Mutating a nanobody against DndE

The nanobody covers a largely helical surface of the bacterial DNA sulfur modification protein DndE. Leucine, valine, alanine and aromatic side chains give this surface an oily character, with charged and polar residues among them and on the adjoining loops. All structures and effects on binding here are computed predictions, presumably reasonable, and none has been measured.

Target sequence: MIGAPVETVRVNELGKRHLSTLKRRTGIKNWNVICRWALCLSLADPSRPPVIDKGNWSNVEMSWSTFAGQYRELYALVLQARCQQDGFEGGQEVLAEQFRLHLHRGLTNLVSREETRDLKGFLGLVAS

Starting nanobody: EVQLVESGGGLVQAGGSLRLSCVASGINFDFLFLAWYRQPPGNERDWVATILGSIIVYADSVKGRFTVSRDNAKNTLYLQMNSLEPEDTATYYCWDALEDIWGQGTLVTVSS

Predicted complex (target, then binder):
Amino acid sequence: MIGAPVETVRVNELGKRHLSTLKRRTGIKNWNVICRWALCLSLADPSRPPVIDKGNWSNVEMSWSTFAGQYRELYALVLQARCQQDGFEGGQEVLAEQFRLHLHRGLTNLVSREETRDLKGFLGLVAS
Amino acid sequence: EVQLVESGGGLVQAGGSLRLSCVASGINFDFLFLAWYRQPPGNERDWVATILGSIIVYADSVKGRFTVSRDNAKNTLYLQMNSLEPEDTATYYCWDALEDIWGQGTLVTVSS
């Protein structure tokens, strides 16, 4: 059994702005849905995620269980596999940091794509 | 819309091999997040393997025996199963993690 990379999923102020924009564009009501797709988009990108601004965390947070739903172990497992693929040492602090980097890169990448201008485009991005 | 159709199940002797296919439509293979699950008779579904982009992870019980691969031109995910054991007997399902959509399943029976 693989444990959660973080107990609480948080985003910085830029991440919150991206989530708000994506929610407005797509009509998707649940933050966890958008965050899960953001994480997976970033994990599928072979490049390493850039550093993020750690200076100002927003009020947007959710538990790992809320983020991942009934597939909590699966998301933790794919994150761990990506970290190993990138050559990082195991450990809780490394997993937590990589989770935050991938989540935030994913939000930035989602908001930057033309496909996320509305719900049809968003579904086409992840399902076409 | 996403649709998943599994095939390739059947009866095989212990120690044998079998390749399952999952033909997926409506999936962007550049953003592929699929999994194989199996349901042994009378039991709950068990996770087998997952693919997300270039990341492939396996359950401990199948590591070294099962291999996931894909053919983007055919929109098909494969599960190559080697060194099969009677405990591998199950209905095998393909699952889309982001849409939460399951295929119909394909039955694999491993005899002694």

Residues are numbered sequentially along each chain, with no antibody numbering scheme. Every mutation is in the binder, whose three binding loops are CDR1, CDR2 and CDR3. Each mutant is made from, and compared with, the parent sequence, meaning the best design so far.

1. Q: How would you rate L52I with V57L for affinity: positive, negative or null? A: Negative, by prediction. In CDR2, isoleucine 52 keeps the leucine's contacts with target C40, L43 and V78 and adds A44, while residue 57 moves from target L77 to V78 and A81. Binder D100 gains a hydrogen bond to target Q70. Both mutations preserve oily character, so shape may be the problem, though neither can be singled out.

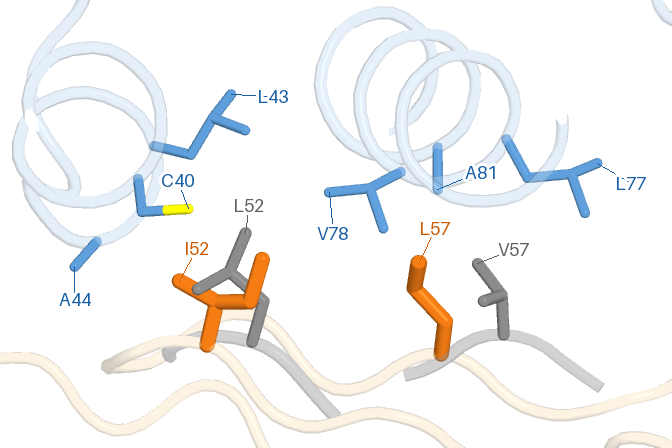
L52I and V57L near target C40, L43, A44, L77, V78 and A81, with old side chains gray, new ones orange and target residues blue. Throughout, dashed lines are the polar contacts of just the one model drawn; some don't hold up in repeat predictions, and the text doesn't count them.

2. Q: Is F33N likely to strengthen binding? A: No, it is predicted to weaken it greatly. In the parent sequence, this CDR1 ring rests against target C40, L74 and Y75. With asparagine, the binder cannot be placed reliably on the target. A small polar amide is probably poor cover for such a hydrophobic patch.

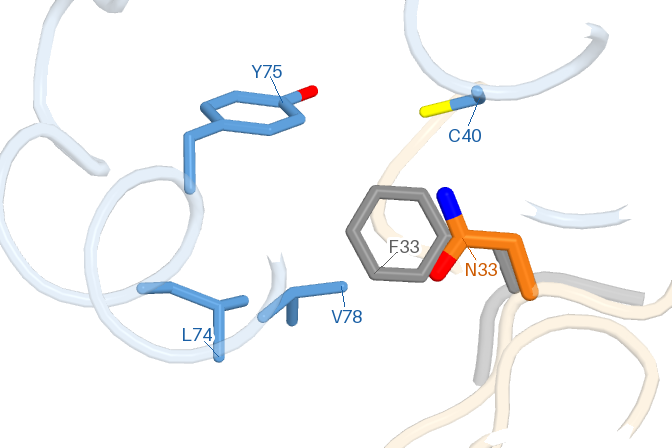
F33N with target C40, L74, Y75 and V78.

3. Q: We need a binder at least as good as the parent sequence. Does G53D with S54T clear that bar? A: No, its predicted binding falls short. In CDR2, G53 only grazes target A44, whereas aspartate presses against it. Residue 54 stays at the fringe of target Q85. A charge against alanine's methyl group may be costly, but the threonine could also contribute.

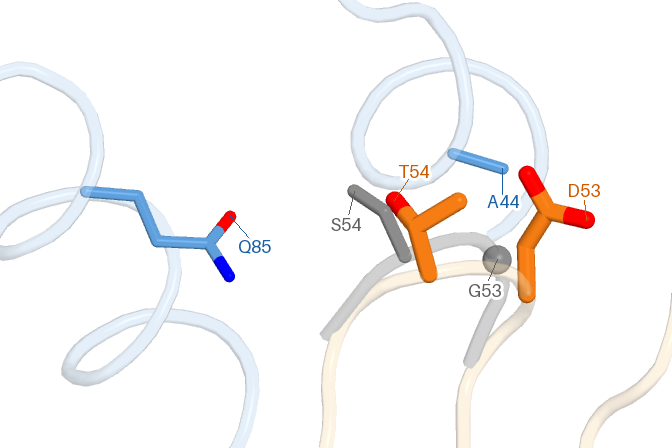
G53D and S54T with target A44 and Q85.

4. Q: Can you help me understand how G53S with I55L affects recognition of the target? A: Predicted recognition suffers. Serine 53 also settles against target A44. Residue 55 leaves target L43, keeps R82 and picks up V78, A81 and Q85, and binder D100 hydrogen bonds to target Q70. Broader contact need not mean a better fit, and either mutation could be responsible.

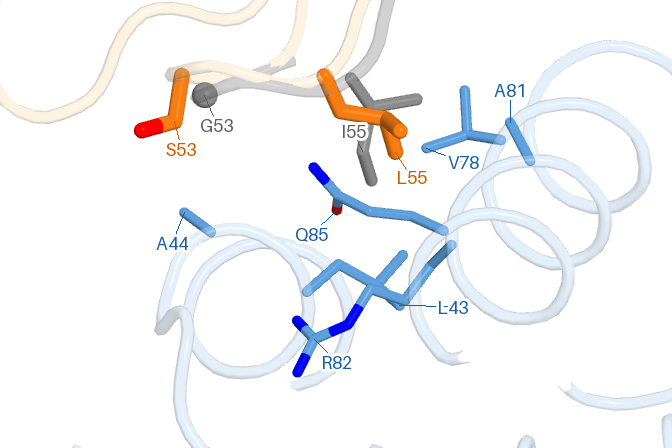
G53S and I55L with target L43, A44, V78, A81, R82 and Q85.

5. Q: Does G53W represent an improvement in binding? A: No, a large predicted regression. The glycine's light touch on target A44 gives way to a complex too uncertain to interpret. Every mutant replacing G53 has lost ground, suggesting that the loop needs glycine's small size or backbone freedom, although only this one tests the position alone.

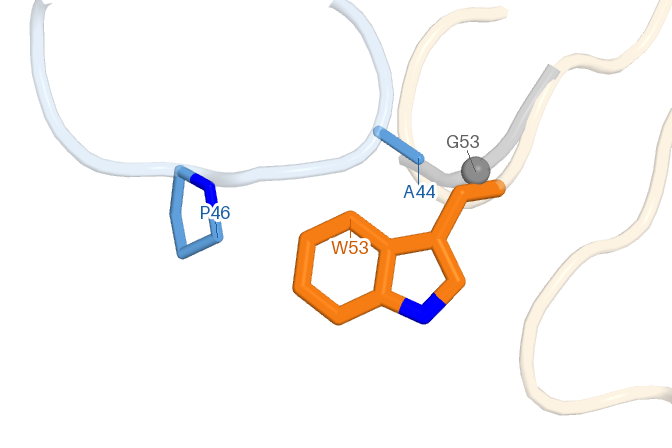
G53W with target A44 and P46.

6. Q: Is E99R positive, negative or null for affinity? A: Positive, as modelled, and this mutant becomes the parent sequence. The CDR3 glutamate hardly reaches target W37, L123 and V126. Arginine lies against W37 and V126 and hydrogen bonds to the L123 backbone. Its longer side chain can cover an aromatic ring and donate to a carbonyl, which plausibly explains the gain. Binder F31 also gains contact with target W37, and binder L98 with target R36.

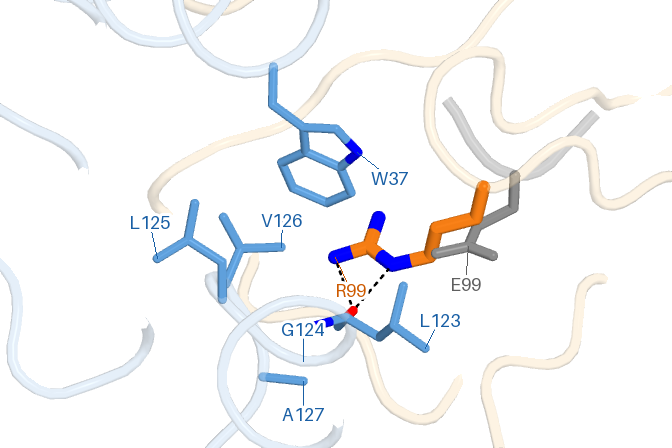
E99R with target W37 and the stretch from L123 to A127.

7. Q: Should we expect S54N to strengthen binding? A: No, it is predicted to be neutral. Serine and asparagine both merely skim target Q85, so exchanging one small polar group for another probably changes little at the interface. The parent sequence keeps S54.

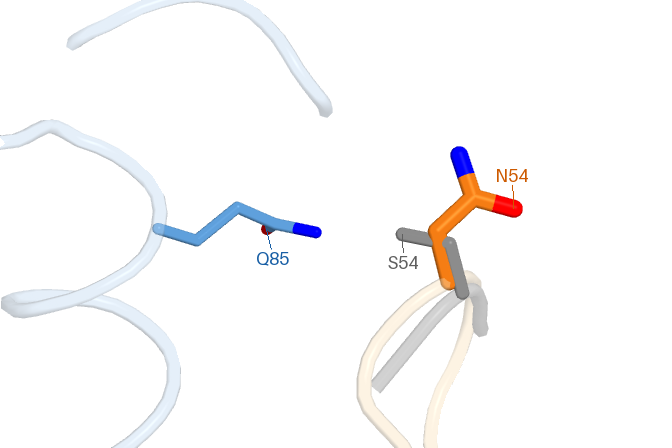
S54N beside target Q85.

8. Q: Suppose we must at least equal the parent sequence. Does S54G manage that? A: Yes, it roughly matches it in predicted binding, but is not carried forward. The serine's marginal contact with target Q85 becomes a hydrogen bond from the glycine backbone, while binder N28 loses target V126. The side chain at 54 appears dispensable.

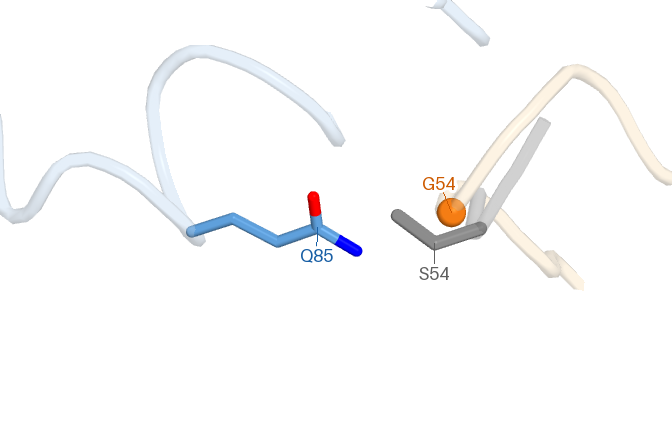
S54G beside target Q85.

9. Q: I wonder, what does L98F do to recognition of the target? A: Recognition is expected to suffer. In CDR3, L98 sits against target R36, W37 and C40. Phenylalanine gives up R36, and binder F31 loses target W37, C40 and A44. The larger, rigid ring may disturb the way CDR3 and CDR1 share this helix.

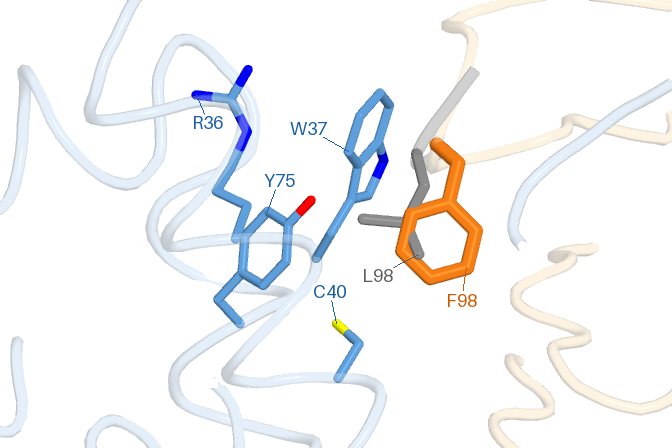
L98F with target R36, W37, C40 and Y75.

10. Q: Is I55F an improvement in binding? A: No, the prediction is a large regression. Isoleucine contacts target V78 and R82, and the ring extends this to A81 and Q85. Binder T50 and V57 gain target V78 and A81 respectively, but binder F31 trades target C40 and A44 for R113. Extra bulk in CDR2 may shift the binder at the expense of CDR1.

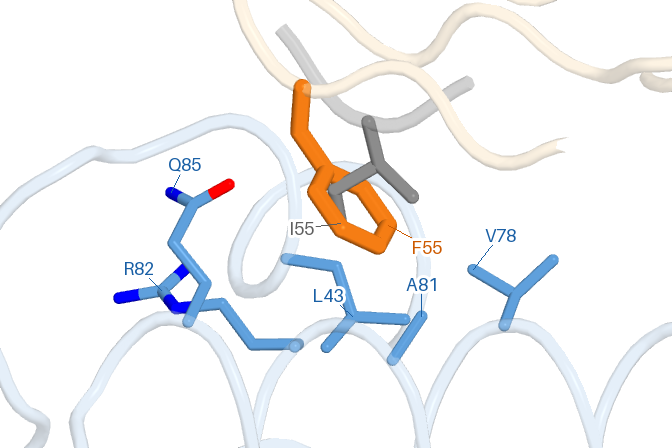
I55F with target L43, V78, A81, R82 and Q85.

11. Q: How do you rate I55A for affinity: positive, negative or null? A: Strongly negative, by prediction. Alanine scarcely reaches target V78 and R82, on which isoleucine rests. Binder F31 again loses target C40 and A44, though binder N28 gains a hydrogen bond to the target L125 backbone. Together with I55F, this suggests that position 55 needs a side chain of intermediate size.

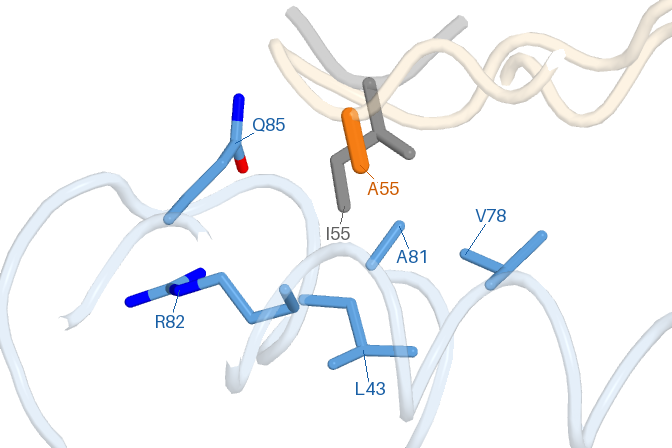
I55A with target L43, V78, A81, R82 and Q85.

12. Q: Is F33M with A97G likely to strengthen binding? A: Yes, stronger binding is predicted, and both mutations join the parent sequence. Methionine keeps the ring's contacts with target C40 and Y75 and adds V78. In CDR3, where alanine only brushes target Y75, glycine hydrogen bonds to it through the backbone. Binder I27, F29 and F31 gain target G124, L125 and R113 respectively, while binder N28 and F31 lose target V126 and A44. A flexible hydrophobic chain and a closer backbone could each help, so the credit cannot be divided.

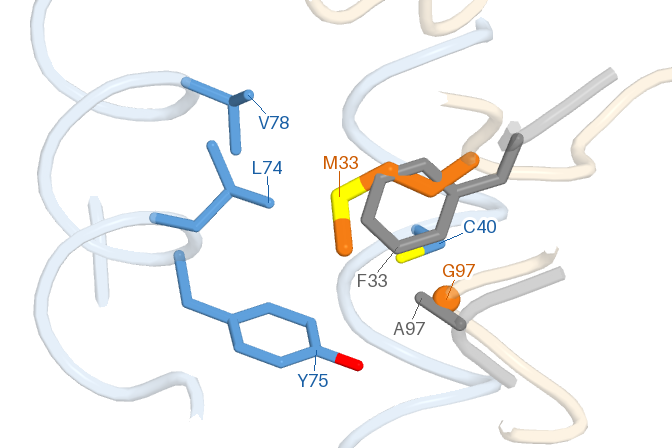
F33M and A97G with target C40, L74, Y75 and V78.

13. Q: We want nothing weaker than the parent sequence. Does D30F with R99K qualify? A: Yes, predicted binding is about equal, though the parent sequence stays. In CDR1, D30 hardly meets target A44 and R113, whereas phenylalanine lies on W37 and L41. Lysine 99 largely gives up the arginine's hold on target W37 and L125. Binder I27, I55 and W102 also lose contacts. A gain at 30 may offset a loss at 99, but neither is tested alone.

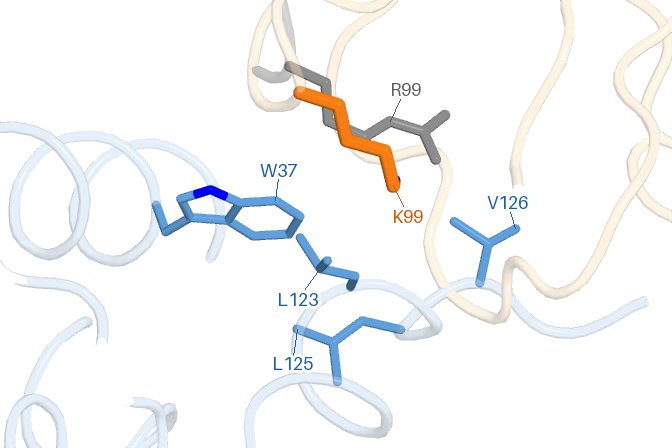
R99K with target W37, L123, L125 and V126.

14. Q: Can anyone tell me how I55V affects recognition? A: As modelled, it looks essentially the same, and I55 stays. Valine retains target V78 and R82 and adds A81, while binder M33 loses target V78 and binder W102 loses target Y71. Like isoleucine, valine is hydrophobic and branches next to the backbone, which may be why it serves where alanine and phenylalanine do not.

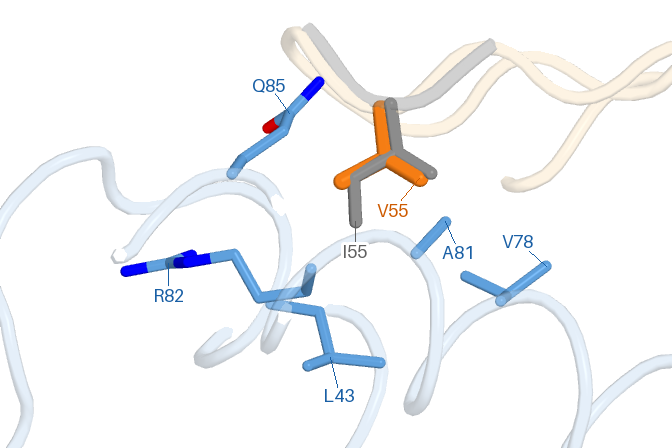
I55V with target L43, V78, A81, R82 and Q85.

15. Q: Does L52P improve binding to the target? A: No, computed binding is far worse. Leucine spans target C40, L43 and V78, but proline reaches only V78. The backbone hydrogen bond from binder S54 to target Q85 disappears, as do the contacts of binder I27 and F29 with target G124 and L125. Proline probably both uncovers hydrophobic surface and distorts CDR2.

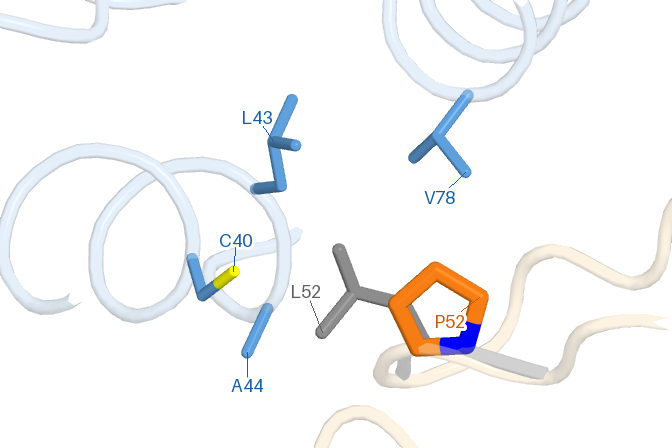
L52P with target C40, L43, A44 and V78.

16. Q: Positive, negative or null for affinity: which is N28V? A: Null, by prediction, and it is not kept. In the current parent sequence this CDR1 asparagine has no consistent contact with the target, and valine finds none either. Binder F29 gains target W37 while binder V57 loses target L77, apparently to little net effect.

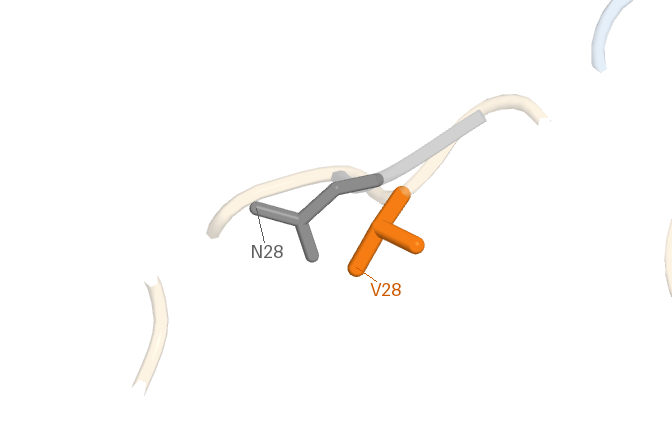
N28V, with no target residue close enough to be drawn.

17. Q: Is F31L likely to strengthen binding? A: Yes, that is the prediction, and the mutant becomes the parent sequence. F31 contacts target W37, C40, L41 and R113, yet leucine makes no lasting contact at all. Instead, binder F29 gains target W37, L110 and R113. Binder I27 and M33 lose target G124 and V78, and binder G97 loses its hydrogen bond to target Y75. CDR1 may rearrange to seat F29 more favorably, but the contacts alone do not explain the gain.

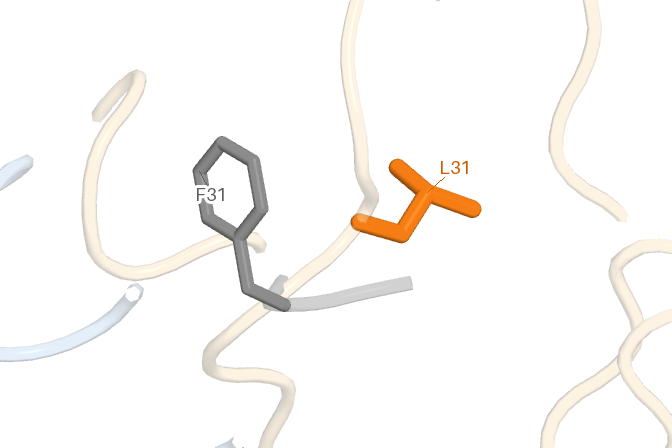
F31L, with the old binder laid onto the new pose and no target residue close enough to be drawn.

18. Q: Our bar is again the parent sequence. Does I55P with L98V clear it? A: No, predicted binding falls far short. Proline 55 keeps target R82 but loses V78, and valine 98 keeps target W37 and C40 but loses R36. Binder L32 and R99 come away from target W37, although binder W95 and D100 gain interactions with target Y71. Both replacements may be too short, and proline may also strain CDR2, but their effects cannot be separated.

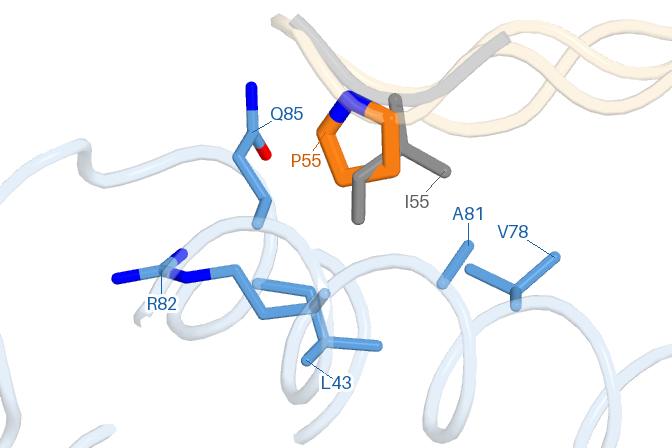
I55P with target L43, V78, A81, R82 and Q85.

The best design overall is mutant 17, which carries F31L, F33M, A97G and E99R. It is predicted to bind far better than the starting nanobody, and its interface is modelled with confidence.

Final sequence: EVQLVESGGGLVQAGGSLRLSCVASGINFDLLMLAWYRQPPGNERDWVATILGSIIVYADSVKGRFTVSRDNAKNTLYLQMNSLEPEDTATYYCWDGLRDIWGQGTLVTVSS

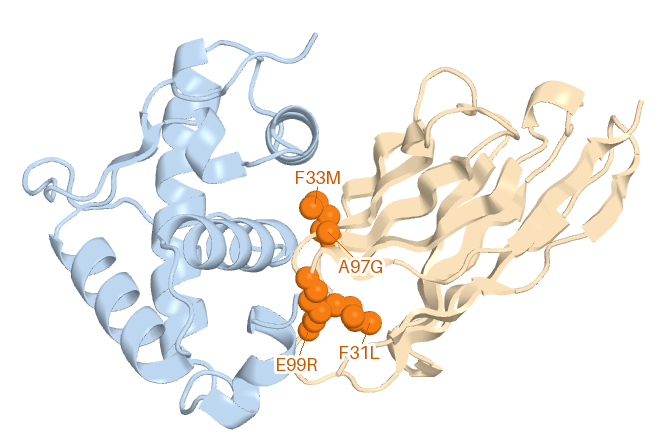
The whole final complex, with the target pale blue, the binder pale orange and the side chains that differ from the start as orange spheres.

What, then, does DndE want from a binder? The predictions favor hydrophobic side chains of well-matched size across its helices. Binder M33 covers target C40, L74 and Y75, binder L52 bridges target C40, L43 and V78, and binder I55 rests on target V78 and R82, where valine does about as well. Binder W47, T50, V57 and W95 cover the patch formed by target Y71, L74 and L77, though none of them is tested alone.

Around target W37, the predictions favor leucine at binder position 98 and arginine over glutamate at 99. They also prefer leucine to phenylalanine at 31, in an arrangement where binder F29 and L32 meet target W37 and binder D30 forms a salt bridge with target R113, albeit near the like charge of target E115. Glycine at binder position 97 is supported only in combination with M33, while positions 28 and 54 tolerate the mutations made there singly.

In the binder, the predictions argue against a small polar residue at 33, proline at 52, replacing the glycine at 53, a tiny or aromatic side chain at 55, and phenylalanine at 98. They also caution against judging a mutation by its own contacts: a side chain can touch more of the target while predicted binding falls, or withdraw from it while predicted binding improves.